The target is an SMI1/KNR4 family protein from Bacillota.

Target sequence: MNYGIEINGFNYPKAYLKAIELNLVDFDNWYFIEADQATRRYQSLSDRFPTRKLVPFARRDDNDDIACFEIGKGKVVQIIHDFTTEGYEQRGQFMDLWAWMQYALDELIDDERLISEE

Starting minibinder sequence: MRRRYERVMRELKIRILEALKEAARRKDEELFFIVLEAHYAWSLAYNLVLSRFGDSDEIDEEEAKAIMEELLDKTKNEKVRRAIREAIRELFG

Co-folded model of the target and the binder:
Amino acid sequence: MNYGIEINGFNYPKAYLKAIELNLVDFDNWYFIEADQATRRYQSLSDRFPTRKLVPFARRDDNDDIACFEIGKGKVVQIIHDFTTEGYEQRGQFMDLWAWMQYALDELIDDERLISEE
Amino acid sequence: MRRRYERVMRELKIRILEALKEAARRKDEELFFIVLEAHYAWSLAYNLVLSRFGDSDEIDEEEAKAIMEELLDKTKNEKVRRAIREAIRELFG
């Protein structure tokens, strides 16, 4: 599978490149966005939020949230609500990809525990 | 037995996901991959045993146990291996 896109002035964090190498791209509720979709979403996000340079890399199945890197912001992962008014898009943020992965796994664990308790 | 199997396997999945989360917390790439392989093997074993139940609450327990022991054989992480052994014991004695 082909992941990542080329953007002038942007280099993916090493953790992202390692995740792709290890095929760590599907977390049930979250999955990494393949290159063709990432290209389209990058442009769409740039159009909707023109003061930001958001590089989308993962998206949720069950809502409009997208996990992005941001040019100029290092390893930080931004959680962006994609189909909203400019200025209201920021849903959260994580120090790096590994912190984001912990969050994604927490949601899966919570879901499994709720089903187990039924 | 189907409902008991489902419950025990869900609890096992949770323990595997907890191990995966800990590997992510440590940023331990090798450990994460090892535990992820266990999660994949869990999914295959779970689906295979469920298919053997079909519409029944009964199953060939020797066959189901063999499938679960194969999951154990494919699992390299000792904490997860211990959880699998506990699940096998709970299900099959």

All structures and binding effects here are model predictions, not experimental findings.

Variant 1 changes binder Lys13 to Ala and Glu29 to Arg. Lys13, on helix 1, forms a salt bridge with target Glu112, while Glu29, on helix 2, lies against target Lys18 and Trp98. The variant loses much of its predicted affinity, and the starting design remains the baseline. No reliable bound structure emerges. Removing a charge pair and placing arginine near a target lysine may both contribute.

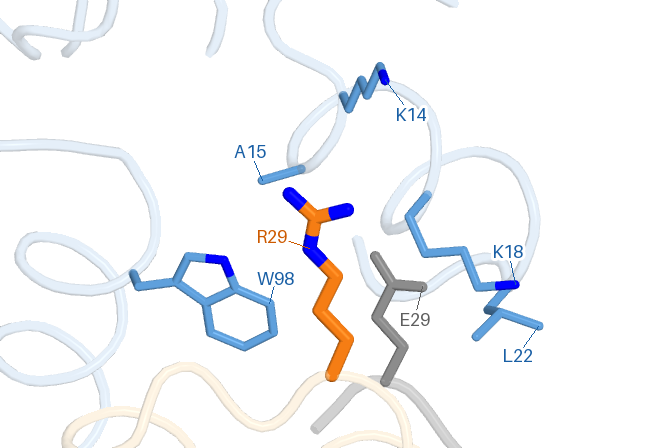
Binder Glu29 to Arg (old side chain gray, new orange), with target residues including Lys18 and Trp98 in blue. In every panel, a dashed line is a polar contact in that particular model; some don't hold up in repeat predictions, and the text doesn't count them.

Variant 2 changes binder Glu18 to Asp, Lys21 to Arg and Glu29 to Trp. Glu18 pairs with target Arg113, Lys21 pairs with target Asp106, and Glu29 touches target Lys18 and Trp98. When these mutations enter the baseline, predicted binding improves, and all three carry forward. Asp18 loses its salt bridge, while Arg21 preserves the other. Trp29 spreads across target Ala15, Lys18, Ala19, Leu22, Leu24, Trp98 and Met101. Covering this largely nonpolar patch may help, though the effect is not isolated.

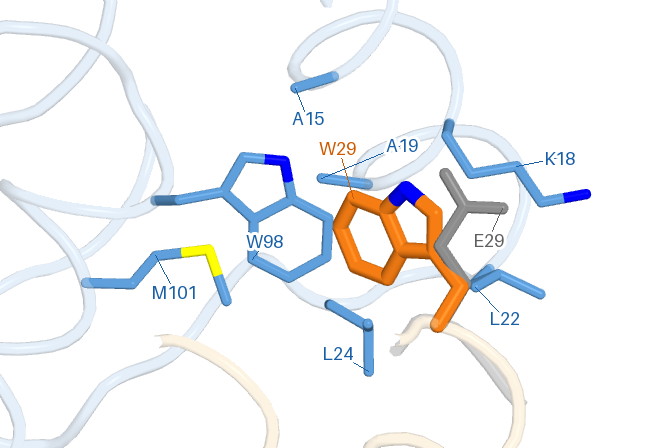
Binder Glu29 to Trp among target Leu22, Leu24, Trp98 and Met101.

Variant 3 changes binder Arg10 to Leu and Leu17 to Ser, both on helix 1. Arg10 pairs with target Glu112, and Leu17 rests on target Leu108 and Ile109. Versus the baseline, this is predicted to be a far weaker binder. It cannot be placed on the target with confidence, plausibly because a salt bridge and a hydrophobic contact disappear together.

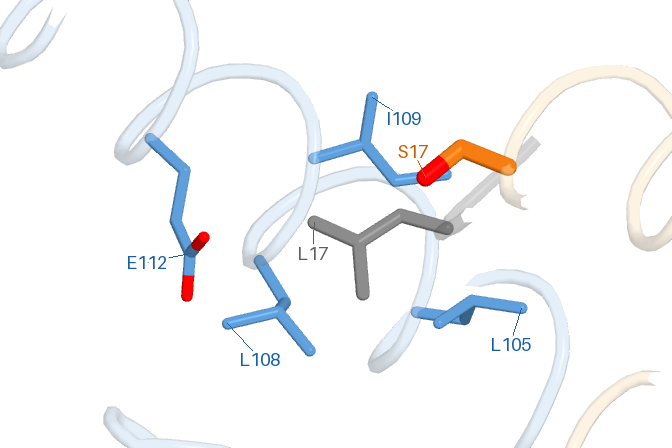
Binder Leu17 to Ser beside target Leu108 and Ile109.

Variant 4 changes binder Lys27 to Leu and Trp29 to Leu. Lys27, in the loop between the helices, pairs with target Asp96 and touches target Trp98, while Trp29 covers the nonpolar patch. The variant loses predicted affinity and is dropped. Leu27 retains only the tryptophan contact, and Leu29 reaches just target Lys18, Leu22 and Trp98. The missing charge pair or the reduced coverage could be responsible.

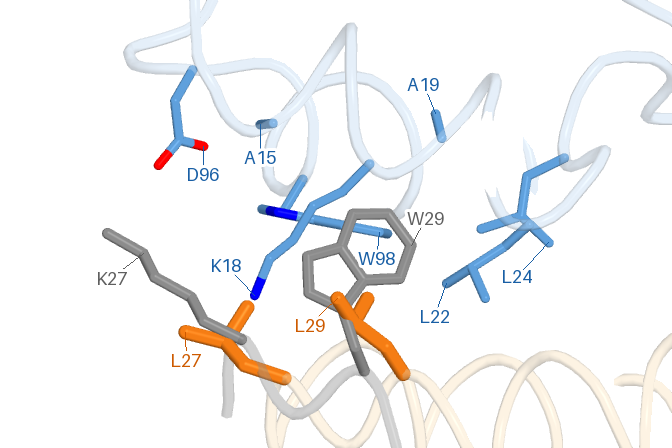
Binder Trp29 to Leu and Lys27 to Leu, with target Leu22, Asp96 and Trp98.

Variant 5 changes binder Tyr40 to Glu, at a helix 2 position with no persistent target contact. With this mutation, modelled binding improves, and Glu40 joins the baseline. The glutamate makes no lasting contact either, so the contacts do not explain the gain.

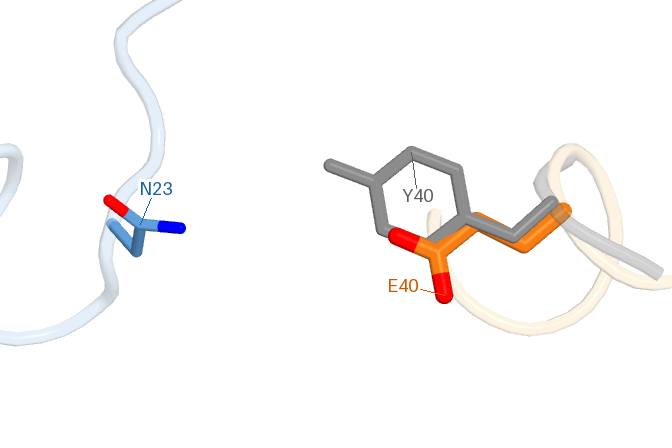
Binder Tyr40 to Glu near target Asn23.

Variant 6 changes binder Arg7 to Gln on helix 1, where the arginine has no stable target partner. The variant is predicted to bind about as well as the baseline, which keeps Arg7. Gln7 also stays clear of the target, which probably accounts for the tolerance.

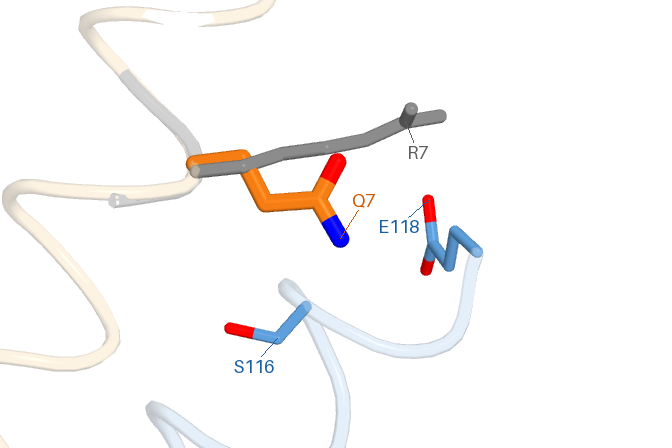
Binder Arg7 to Gln near target Ser116 and Glu118.

Variant 7 changes binder Asp18 to Glu and Trp29 to Glu. Asp18 only grazes target Ile109, while Trp29 covers the patch around target Trp98. The variant gains predicted affinity and becomes the baseline. Glu18 rests on target Ile109 and regains the salt bridge to target Arg113. Glu29 touches target Lys14 and Trp98, which also pick up contacts from binder Phe33 and Phe32, respectively. The longer reach of Glu18 and this repacking may each help, and a large aromatic at position 29 appears dispensable.

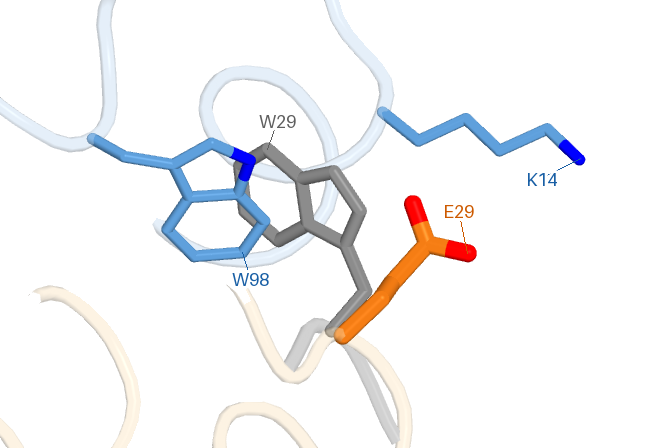
Binder Trp29 to Glu with target Lys14 and Trp98, the old binder overlaid on the new pose.

Variant 8 changes binder Glu18 to Tyr, Phe33 to Gln and Glu40 to Tyr. Glu18 pairs with target Arg113, Phe33 on helix 2 covers target Lys14, Ala15 and Lys18, and Glu40 now touches target Leu22. Introduced together, the mutations greatly weaken predicted binding. Tyr18 keeps only target Ile109, Gln33 shifts to target Leu22, and Tyr40 has no steady partner. The lost salt bridge and aromatic packing are plausible causes.

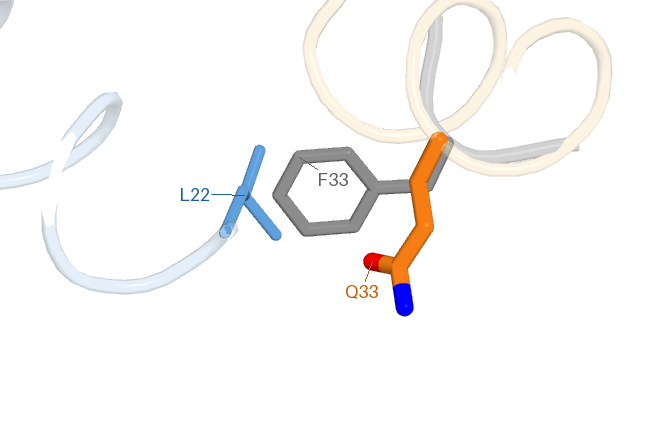
Binder Phe33 to Gln with target Leu22, the old binder overlaid on the new pose.

Variant 9 changes binder Leu20 to Phe and Lys27 to Arg. Leu20, on helix 1, brushes target Leu24 and Leu105, and Lys27 meets target Asp96 and Trp98. Versus the baseline, this is computed to be a much weaker binder. Phe20 contacts both leucines more fully and Arg27 keeps the salt bridge, yet binder Glu18, Arg21 and Phe33 each lose some packing. The added bulk may disturb the fit elsewhere.

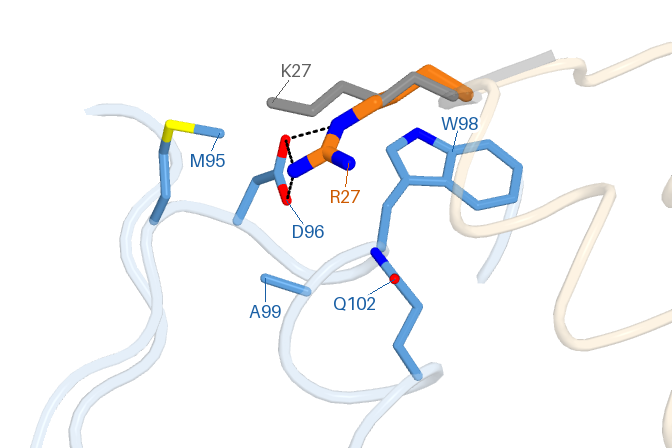
Binder Lys27 to Arg beside target Asp96 and Trp98.

Variant 10 changes binder Arg10 to Val, Arg21 to Trp and Phe32 to Val. The arginines pair with target Glu112 and Asp106, respectively, and Phe32 lies on target Trp98 and Met101. The variant loses predicted affinity. Val10 touches only target Ser116, Trp21 hydrogen-bonds to target Asp106 and the target Gln102 backbone, and Val32 meets target Leu22 and Trp98. The new hydrogen bonds may not make up for the lost salt bridges and phenyl ring.

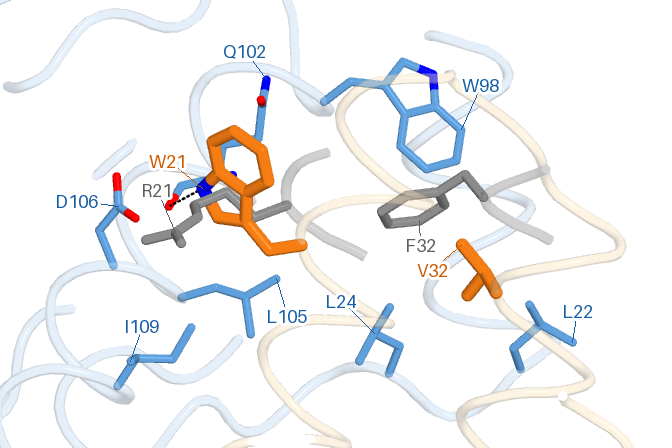
Binder Arg21 to Trp and Phe32 to Val, with target Trp98, Gln102 and Asp106.

Variant 11 changes binder Glu11 to Lys, Leu17 to Val and Arg25 to Trp, all on helix 1. Glu11 grazes target Ser116, Leu17 sits on target Leu108 and Ile109, and Arg25 touches target Gln102. With these mutations, modelled binding weakens. Lys11 has no steady contact, Val17 adds target Leu105, Trp25 stays on target Gln102, and binder Arg10 leaves target Ser116. These modest shifts point to no clear cause.

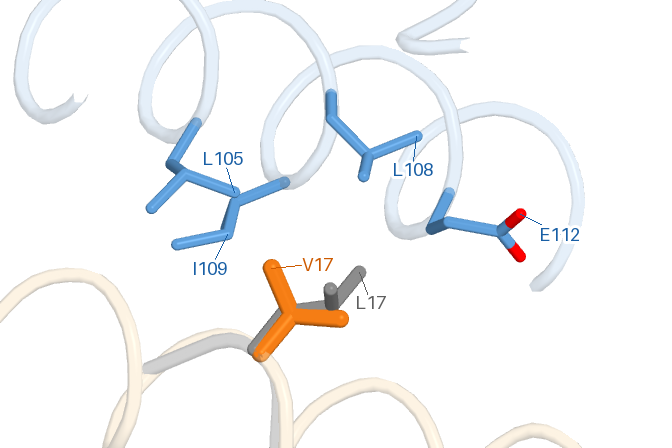
Binder Leu17 to Val beside target Leu105, Leu108 and Ile109.

Variant 12 changes binder Phe32 to Trp, where the phenyl ring contacts target Trp98 and Met101. The variant is expected to be about as good a binder as the baseline, so Phe32 stays. Trp32 adds target Ala15 and Leu105 and hydrogen-bonds to that alanine's backbone. Packing lost at binder Glu18 and Arg21 may offset these gains.

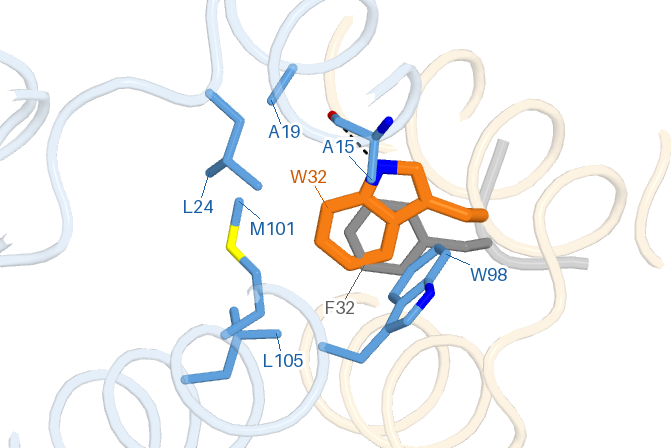
Binder Phe32 to Trp among target Ala15, Trp98, Met101 and Leu105.

Variant 13 changes binder Leu17 to Val, Phe33 to Asp and Glu37 to Phe. Leu17 contacts target Leu108 and Ile109, Phe33 covers target Lys14, Ala15 and Lys18, and Glu37 skims target Lys18 and Leu22. The variant suffers a large loss of predicted affinity. Val17 again adds target Leu105, but neither Asp33 nor Phe37 holds a contact. As in variant 8, removing the Phe33 ring is a plausible but unisolated cause.

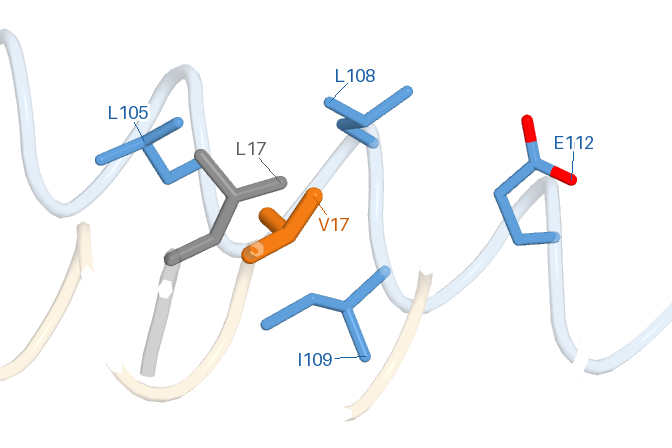
Binder Leu17 to Val with target Leu105, Leu108, Ile109 and Glu112.

Variant 14 changes binder Ile14 to Val and Arg21 to Val. Ile14, on helix 1, lies against target Glu112 and Arg113, while Arg21 touches target Leu105 and Ile109 and pairs with target Asp106. The mutations leave predicted binding essentially unchanged, and the baseline stands. Val14 makes only glancing contacts, and Val21 keeps just target Leu105. Arg21 sits close to target Arg113, so relief of that repulsion may balance the lost salt bridge.

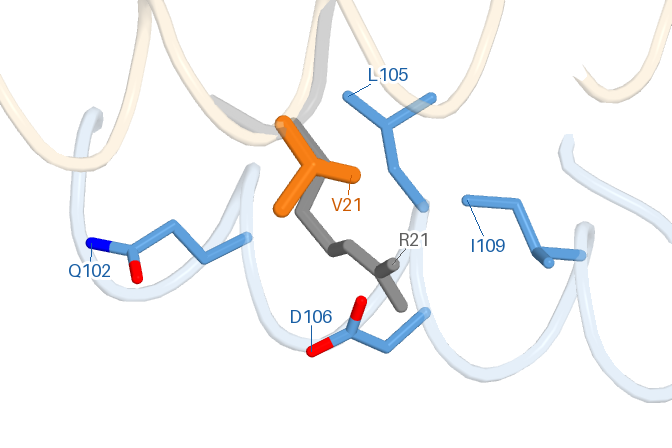
Binder Arg21 to Val beside target Leu105, Asp106 and Ile109.

Variant 15 changes binder Ile14 to Asn and Lys27 to Tyr. Ile14 rests on target Glu112 and Arg113, and Lys27 pairs with target Asp96. Versus the baseline, this is predicted to be a far weaker binder. Asn14 scarcely reaches the target, and Tyr27 trades the salt bridge for a hydrogen bond while staying on target Trp98. Losing nonpolar contact at one site and charge at the other could both matter.

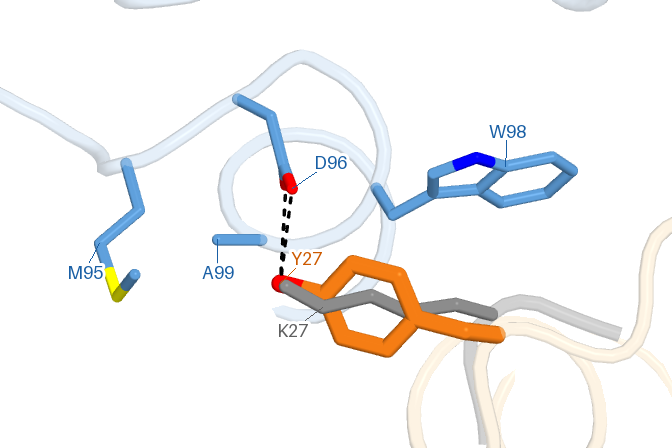
Binder Lys27 to Tyr beside target Asp96 and Trp98.

Variant 16 changes binder Glu40 to Tyr, where the glutamate touches target Leu22. The variant roughly keeps its predicted affinity, and Glu40 stays. Tyr40 touches the same leucine, while binder Leu20 gains target Leu105 and binder Glu37 pairs with target Lys18. These additions may compensate, and the contrast with variant 5 suggests that the benefit of Glu40 depends on the surrounding sequence.

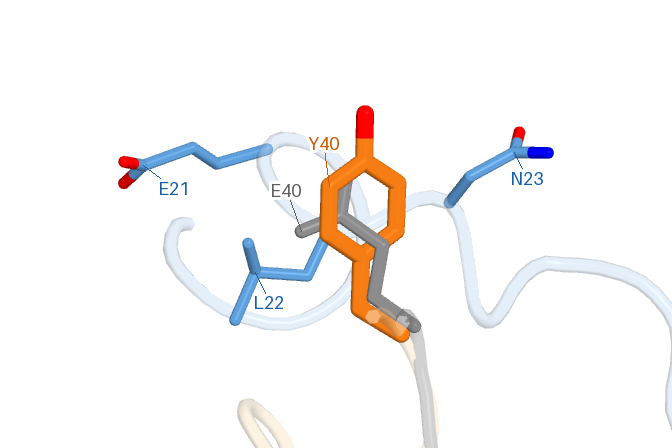
Binder Glu40 to Tyr near target Glu21, Leu22 and Asn23.

The best design overall is variant 7. It differs from the start by Lys21 to Arg and Tyr40 to Glu, and is predicted to bind far better, with a confidently modelled interface.

Final binder sequence: MRRRYERVMRELKIRILEALREAARRKDEELFFIVLEAHEAWSLAYNLVLSRFGDSDEIDEEEAKAIMEELLDKTKNEKVRRAIREAIRELFG

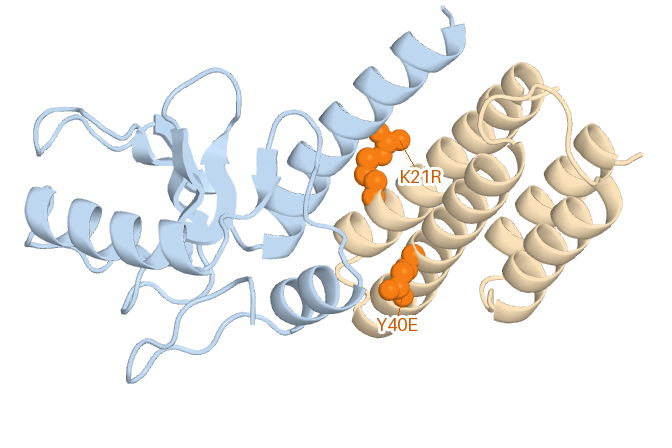
The final complex, with the target pale blue, the binder pale orange and side chains that differ from the start as orange spheres.

On binder helix 1, the predictions favor nonpolar packing bordered by complementary charges. Leu17 sits on target Leu108 and Ile109, and Ile14 lies along target Glu112 and Arg113. Binder Arg10 and Lys13 pair with target Glu112, and Glu18 reaches target Arg113 where aspartate falls short. In the loop, the favored residue is Lys27, against target Asp96 and Trp98. On helix 2, the predictions favor Phe or Trp at position 32, over target Trp98 and Met101, and Phe33 against target Lys14, Ala15 and Lys18. Binder positions 7, 21 and 40 allow some variation, and position 29 accommodates Glu or Trp.

The changes to avoid are polar residues at binder positions 14, 17 and 33, loss of the charges facing target Glu112, replacement of Lys27, and possibly extra bulk at position 20 or arginine at position 29. Each of these cautions rests on combined mutations, so the individual contributions remain uncertain.